# Editing a minibinder against a CENP-V/GFA domain-containing protein

The surface that this binder covers, on a bacterial CENP-V/GFA domain-containing protein, is assembled from helices, strands and loops. Acidic side chains lie among arginines, interspersed with a tyrosine, a tryptophan and small nonpolar residues.

Target sequence: MLPHQPRHLLRWLSFNVRRMASAIEGGCLCGGVRYRLHVRPKQGSDCHCEDCRRASAAPYVTWCSVPSKAIEVLSGELRRVSYADRLRSFASCCGTPLFIQDEVSSEWIDVTVASLDDPKTFPPEVAIWTEDKLPWVKLDPSRRAFRRSRDENA

Starting binder, 66 residues: MIYFFSLSAAARRELILYLFEQGMSLEAAFAKLSPGASPREQRILRNRLKRYEDEGYRRAIRRRRQ

A model of the two together, with the target as the first chain:
């Protein structure tokens, strides 16, 4: 039903369009799982480690990080897998890898950038675990590469 | 000898960090912690050792500067 006053409709559309445009959401392949990030993610990385490669069946995975409390699953079910003291969450409906969290240091959670609705705004800042990089993958020379974890700068 | 995989995840992390803080090599730490581990557990142990090796050495450096 259209509003009686055109200005009211325009305010409604402007408010809701801004809200939708500022929301950081993502989901799985089939749409069965939807999630929202309540803060802008940080510390984007391309992880080449063997575990990430196997868990996503991909040569590397682009991650970004948010505080664990800043992520909300809006709909659908996750399948969580504990392996090597890491908890990986997959969409139960279609298997899309969505999250990884350290079981010990669990205040942060990493999100697959490729599962975000607008992944282009969250490029990786670095490549990590390049000691496990597959030989045909070329690194971006404009970004730092770490043989293992990013923490090598400290 | 304590079976490494009977420890909690937090205790495993701290034990690994301690061994590297004492200057132990990755292969020496593996030899110390792998007794009784299955092939699957050995792969996990090696993964966890690699994860914490540099942090353990950095802890040793920070302690010397205090």
């Amino acid at each position: 039903m259209l509003p009686h006053q055109p200005r009211h409709l325009l305010r409604w559309l402007s408010f809701n369009v801004r809200r939708m445009a500022s929301a950081i959401e993502g989901g799985c392949l089939c749409g069965g799982v939807r999630y929202r990030l309540h803060v802008r993610p940080k510390q984007g990385s391309d992880c080449h480690c063997e575990d990430c490669r196997r868990a996503s069946a991909a040569p590397y995975v682009t991650w970004c990080s948010v505080p664990s409390k800043a992520i909300e699953v809006l709909s659908g079910e996750l399948r969580r897998v504990s392996y090597a003291d890491r908890l990986r969450s997959f969409a139960s409906c279609c298997g899309t890898p969505l999250f990884i969290q350290d079981e010990v240091s669990s205040e942060w959670i990493d999100v697959t950038v490729a599962s975000l609705d607008d992944p282009k705004t969250f490029p990786p800042e670095v490549a990590i675990w390049t000691e496990d990089k597959l030989p045909w993958v070329k690194l971006d020379p404009s970004r730092r590469a770490f043989r293992r974890s990013r923490d090598e700068n400290a | 000898m304590i079976y490494f995989f009977s420890l909690s995840a937090a205790a495993r992390r701290e034990l690994i960090l301690y061994l590297f803080e004492q200057g132990m090599s990755l292969e020496a730490a593996f030899a110390k912690l792998s007794p009784g581990a299955s092939p699957r557990e050995q792969r996990i142990l090696r993964n966890r050792l690699k994860r914490y090796e540099d942090e353990g050495y950095r802890r040793a450096i920070r302690r010397r500067r205090q």

At the start, the binder's first helix rests against target Asp85 and Val104, while its third helix runs past target Tyr83, Ala84 and Asp51 toward Trp129 and Arg148. All structures and binding outcomes described here are computed rather than measured. Each trial applies one or more edits to the running best, which is initially the starting binder.

## Trial 1: Arg51Asn

With Arg51Asn, the binder is predicted to bind the target far less avidly. Binder Arg51, in the third helix, sits close to target Arg86, so removing its positive charge might seem helpful. Yet the asparagine variant cannot be placed on the target with confidence. The starting contacts do not explain this loss. Arg51 stays.

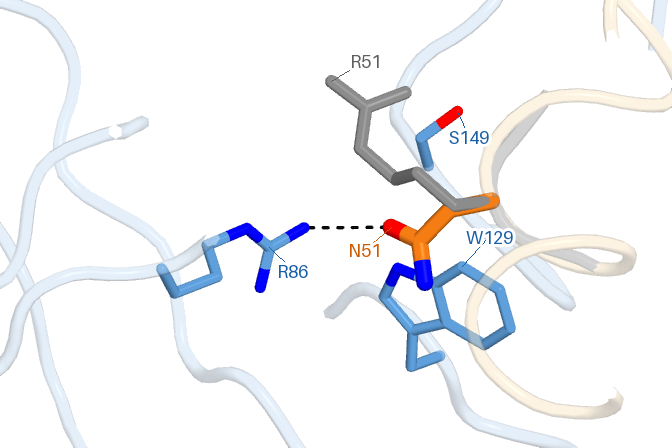
Arg51Asn beside target Arg86, Trp129 and Ser149, with the old side chain in gray, the new one in orange and target residues in blue. Each close-up shows one of several predicted models, with close polar atoms joined by dashes; the discussion ignores those that don't recur across predictions.

## Trial 2: Ala10Glu, Asn47Arg and Arg48Ile

If the binder takes on Ala10Glu, Asn47Arg and Arg48Ile, its engagement with the target is expected to stay about the same. In the first helix, Glu10 leans on target Val104 as alanine does. In the third, Arg47 replaces a hydrogen bond to target Asp51 with salt bridges to Glu50 and Asp51 and a hydrogen bond to Tyr83, but also approaches the target's positive Arg54.

Binder Ile48 still touches target Ala84 but gives up contact with Asp85 and the hydrogen bond to the Ala84 backbone, which binder Arg51 takes over. Gains and losses may cancel, and none of these edits is kept.

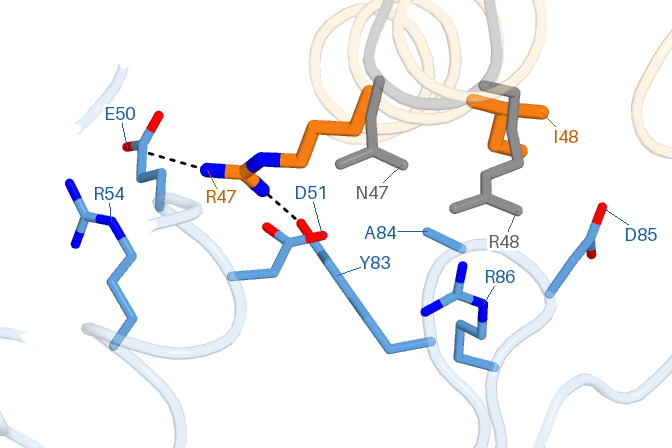
Asn47Arg and Arg48Ile with target Glu50, Asp51, Arg54 and Tyr83 through Arg86.

## Trial 3: Arg40Phe, Ile44Asn and Arg48Lys

Together, Arg40Phe, Ile44Asn and Arg48Lys are predicted to reduce affinity compared with the running best. Before the edits, binder Arg40 grazes target Tyr83, binder Ile44 lies against Tyr83 and Ala84, and binder Arg48 hydrogen-bonds to the Ala84 backbone. Afterward, no reliable bound arrangement emerges. Disturbing this whole stretch of the third helix may unseat it, though no single edit can be blamed. All are dropped.

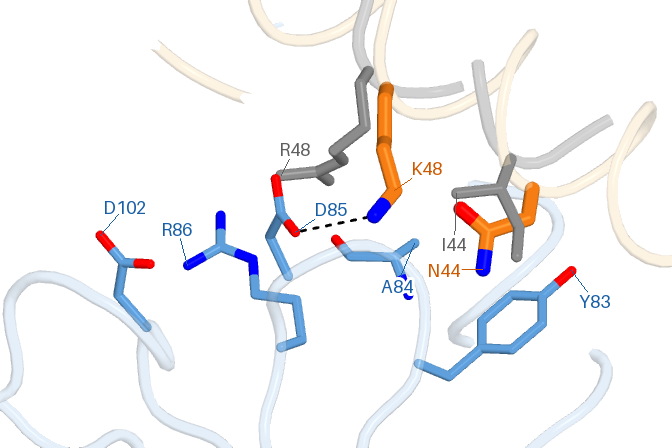
Arg48Lys and Ile44Asn with target Tyr83 through Arg86 and Asp102.

## Trial 4: Lys50Arg

Relative to the running best, Lys50Arg strengthens the modelled association with the target. The third-helix lysine rests against target Trp129 and Arg148. Arginine keeps that packing and adds salt bridges to target Glu131 and Asp132, while its backbone hydrogen-bonds to Arg148. Its broad guanidinium group probably reaches the acidic pair better than lysine's amine does, outweighing the like charge of Arg148 nearby. The edit is carried forward.

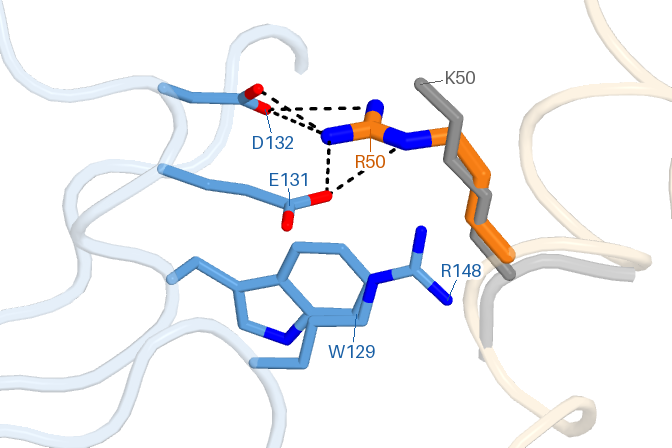
Lys50Arg with target Trp129, Glu131, Asp132 and Arg148.

## Trial 5: Arg43Phe

With Arg43Phe, the binder is expected to bind far less avidly. Arg43, in the third helix, forms a salt bridge with target Glu50 and a hydrogen bond with Tyr83, despite lying near target Arg54. A phenyl ring can supply neither interaction, which may be why the variant finds no convincing position on the target. Arg43 is retained.

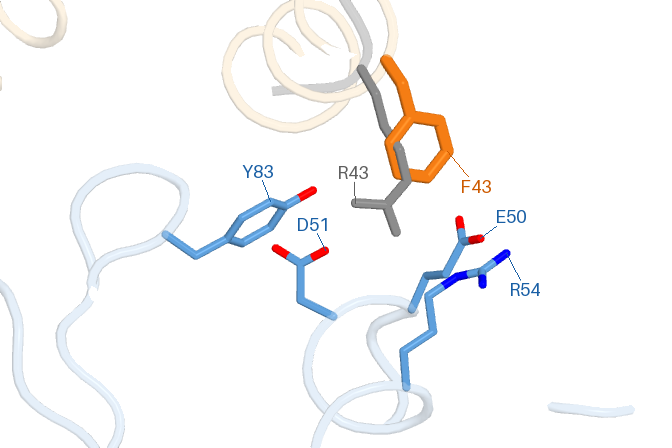
Arg43Phe with target Glu50, Asp51, Arg54 and Tyr83.

## Trial 6: Arg58Met

If the binder takes on Arg58Met, its engagement is predicted to be impaired. Arg58, farther along the third helix, forms a salt bridge with target Asp151, whereas the neutral methionine only brushes target Asn153. The lost charge pair is the likely cost, and the running best is unchanged.

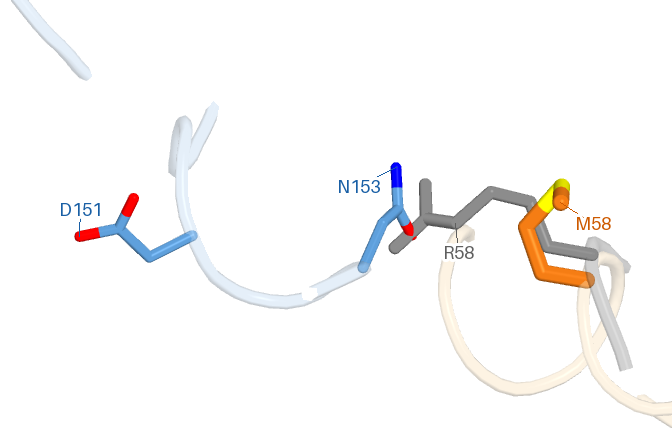
Arg58Met with target Asp151 and Asn153.

## Trial 7: Ile44Ala

Ile44Ala, compared with the running best, is predicted to enhance affinity. Alanine keeps isoleucine's contact with target Tyr83 and Ala84, and the backbones of binder Ala44 and Arg40 now hydrogen-bond to Tyr83. Binder Arg48 also gains packing against target Arg86. The smaller side chain seems to let the helix settle closer, showing how removing atoms can add interactions. Ala44 joins Arg50 in the running best.

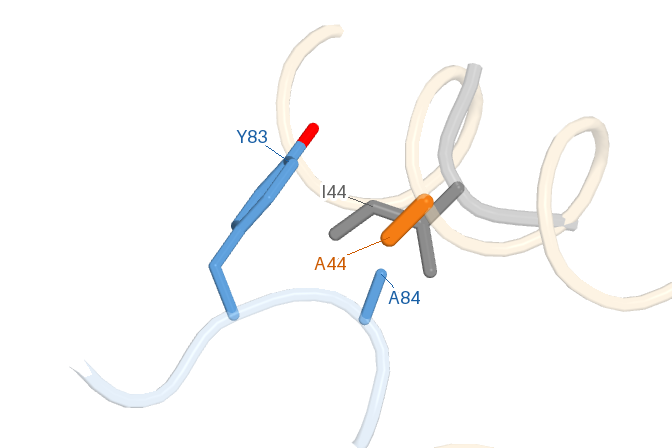
Ile44Ala with target Tyr83 and Ala84.

## Trial 8: Asn47Gln, Arg48Met and Arg58Met

Relative to the running best, Asn47Gln, Arg48Met and Arg58Met together strengthen the computed association. Binder Gln47 rests against target Asp51, giving up asparagine's hydrogen bond there and its contact with Ala84. Binder Met48 still covers target Ala84 and Asp85, but no longer puts a positive charge beside Arg86. The hydrogen bond to the Ala84 backbone passes to binder Arg51, which also settles against Arg86. Binder Met58 loses arginine's contacts with target Asp151 and Ala154 and makes no lasting replacement.

Since Arg58Met alone is unfavorable in trial 6, the benefit plausibly comes from the other edits, but their shares cannot be separated. All three are carried forward.

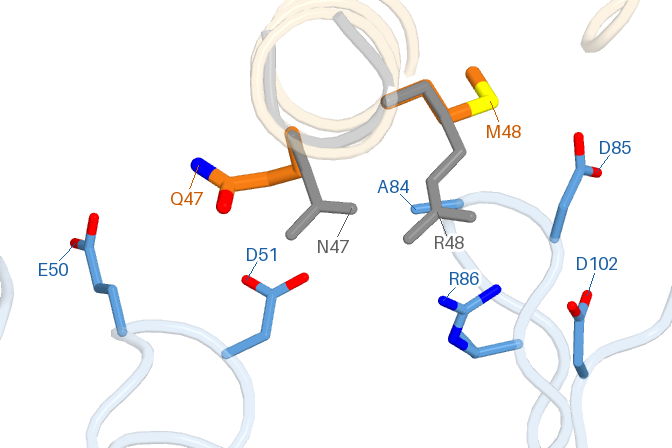
Arg48Met and Asn47Gln with target Glu50, Asp51, Ala84, Asp85, Arg86 and Asp102.

## Trial 9: Ala44Val, Glu53Ser and Asp54Ser

With Ala44Val, Glu53Ser and Asp54Ser, the binder is predicted to bind far less avidly. It shifts on the target: Val44 still touches target Tyr83 and Ala84, but binder positions 40 and 44 lose their backbone hydrogen bonds to Tyr83. Farther along the helix, Ser53 makes a hydrogen bond to target Arg148 in place of a salt bridge, and Ser54 exchanges a faint contact with Arg148 for hydrogen bonds to target Ser149.

Other hydrogen bonds appear, to target Ser105 and Asp102, but evidently do not compensate. Branched valine may hold the helix away from Tyr83, although this trial does not isolate it. The edits are discarded.

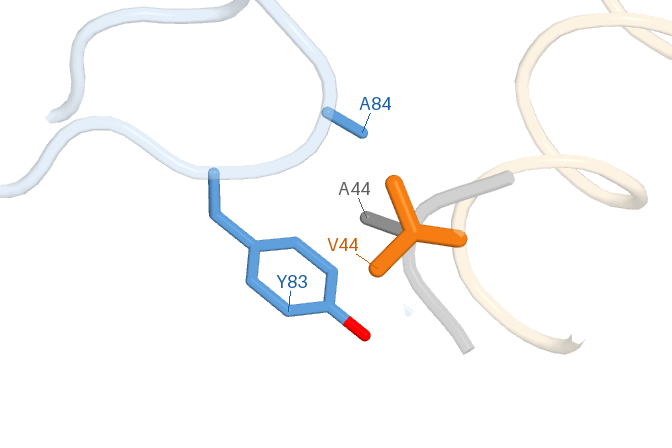
Ala44Val with target Tyr83 and Ala84.

## Trial 10: Glu53Tyr

If the binder takes on Glu53Tyr, its engagement is expected to be impaired. Glutamate forms a salt bridge with target Arg148, which tyrosine scarcely contacts. Binder Arg50 also loses its backbone hydrogen bond to that residue. A well-placed polar partner at position 53 may therefore help hold Arg148 in position. Glu53 stays.

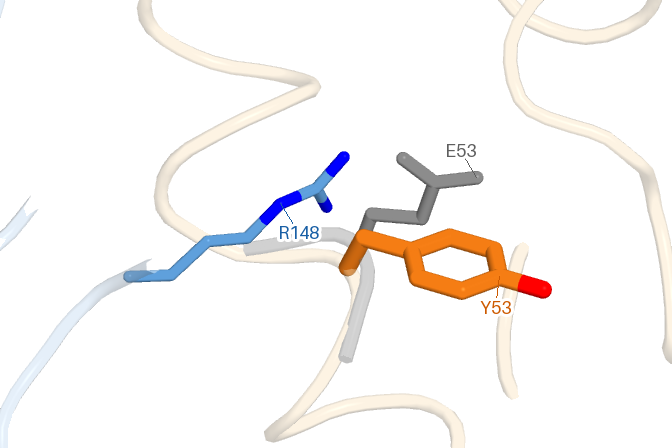
Glu53Tyr with target Arg148.

## Trial 11: Arg43Glu

Arg43Glu, compared with the running best, is predicted to reduce affinity sharply. By now binder Arg43 forms salt bridges with both target Glu50 and Asp51, alongside its hydrogen bond to Tyr83. Glutamate retains only a glancing contact with Tyr83, and the backbone hydrogen bonds from binder Arg40 and Ala44 disappear too. A negative charge facing an acidic patch probably loosens this part of the helix. The edit is rejected.

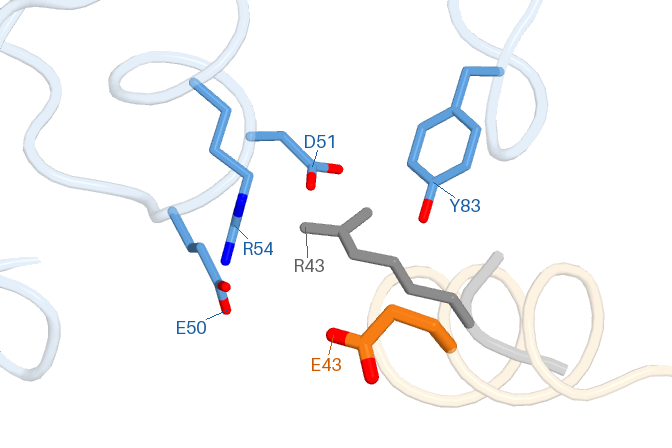
Arg43Glu with target Glu50, Asp51, Arg54 and Tyr83.

## Trial 12: Arg40Glu

Relative to the running best, Arg40Glu weakens the modelled association. Binder Arg40 lies against target Tyr83 and hydrogen-bonds to it through the backbone, while glutamate hardly meets it. Arginine's longer side chain may offer the ring a better surface, so even a backbone interaction can depend on the side chain. Arg40 remains.

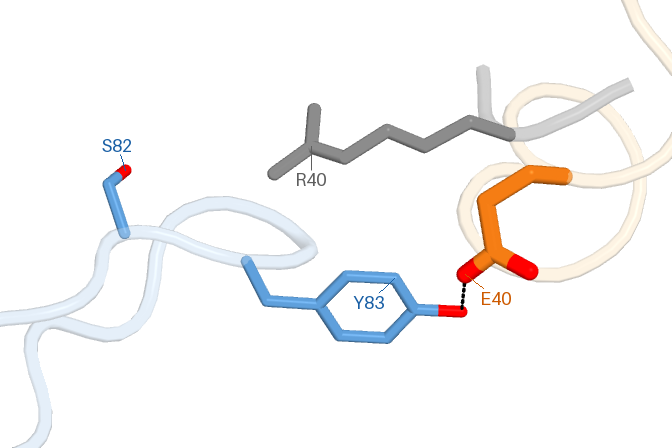
Arg40Glu with target Ser82 and Tyr83.

## Trial 13: Ala10Leu, Arg43Lys and Arg65Tyr

With Ala10Leu, Arg43Lys and Arg65Tyr, the binder is expected to bind far less avidly. Both before and after, binder position 10 only skims target Val104, and position 65, near the chain's end, has no stable target contact. Binder Lys43 remains near target Arg54 but loses arginine's bonds to Glu50, Asp51 and Tyr83.

Elsewhere, binder Ala9 leaves target Asp85, while binder Gln47, Tyr52 and Asp54 gain contacts. Lys43 is the likeliest cause, suggesting that charge alone is insufficient there, but it is not tested separately. None of the edits is kept.

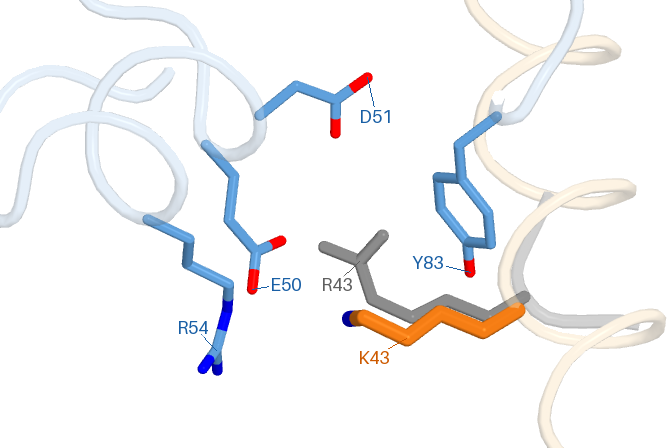
Arg43Lys with target Glu50, Asp51, Arg54 and Tyr83.

## Trial 14: Arg43Met, Arg50Phe and Glu53Gln

If the binder takes on Arg43Met, Arg50Phe and Glu53Gln, its engagement is predicted to be severely impaired. The edits remove the charges that pair with target Glu50 and Asp51, with Glu131 and Asp132, and with Arg148, respectively. No trustworthy complex results, so the new contacts are unknown. Losing these salt bridges together is a plausible explanation, and the running best stands.

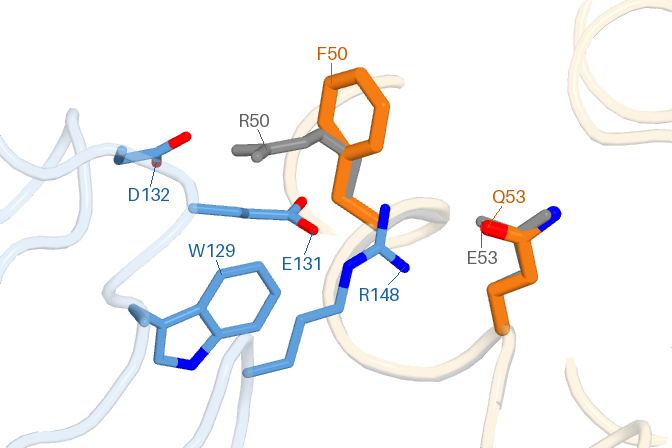
Arg50Phe and Glu53Gln, laid onto the earlier design's pose, with target Trp129, Glu131, Asp132 and Arg148.

## Trial 15: Met48Phe

Met48Phe, compared with the running best, is predicted to reduce affinity greatly. Both side chains rest on target Ala84 and Asp85, so the contacts do not explain the difference. A rigid ring may fit here less easily than a nonaromatic chain. Met48 stays.

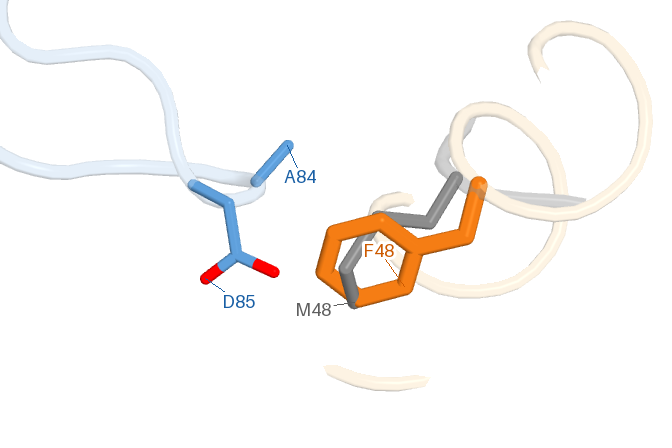
Met48Phe with target Ala84 and Asp85.

## Trial 16: Glu53Gln

Relative to the running best, Glu53Gln leaves the computed association about the same. The salt bridge to target Arg148 becomes a hydrogen bond from a side chain of similar length. This suggests that a polar contact is enough, and that the loss in trial 14 owes more to the edits at binder positions 43 and 50. With no clear gain, Glu53 is retained.

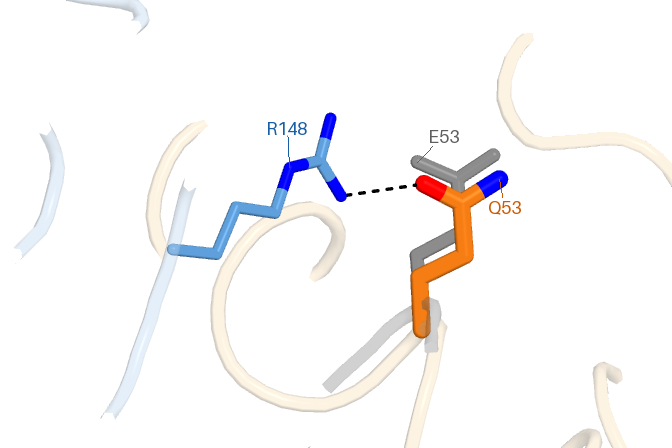
Glu53Gln with target Arg148.

## The overall best design

Final sequence: MIYFFSLSAAARRELILYLFEQGMSLEAAFAKLSPGASPREQRALRQMLRRYEDEGYMRAIRRRRQ

This design, reached in trial 8, carries Ile44Ala, Asn47Gln, Arg48Met, Lys50Arg and Arg58Met. It is predicted to bind far better than the starting binder, and its interface is modelled with confidence.

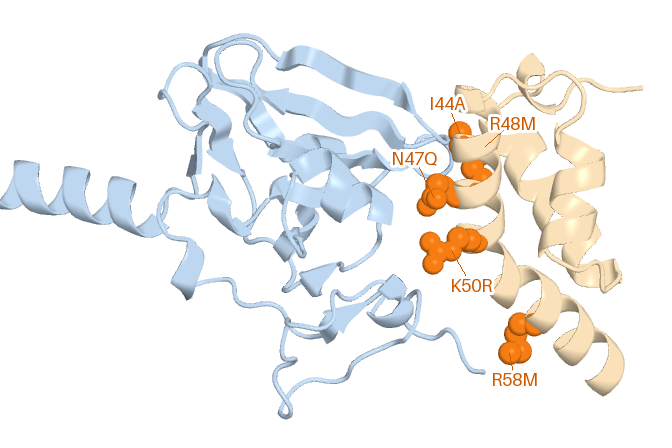
The whole final complex, with the target in pale blue, the binder in pale orange and side chains that differ from the start as orange spheres.

## What this target wants from a binder

The predictions favor an interface carried by the binder's third helix, with an arginine facing each of two acidic patches: Arg43 at target Glu50 and Asp51, and Arg50 at target Glu131 and Asp132, beside Trp129. They also favor a close approach to target Tyr83, with a small alanine at binder position 44 and a long arginine at 40.

Near target Ala84, the favored design combines a flexible Met48 with Gln47 and keeps Arg51, which hydrogen-bonds to the target backbone. Binder position 53 accepts glutamate or glutamine as a partner for target Arg148. From the first helix, Ala9 and Arg12 meet target Asp85, and Arg13 meets target Val104.

The predictions argue against replacing binder Arg43, probably even with lysine, and against glutamate at 40, phenylalanine at 48, asparagine at 51, tyrosine at 53 and branched bulk at 44. Methionine at 58 is unfavorable on its own, so its presence in the best design is no reason to copy it.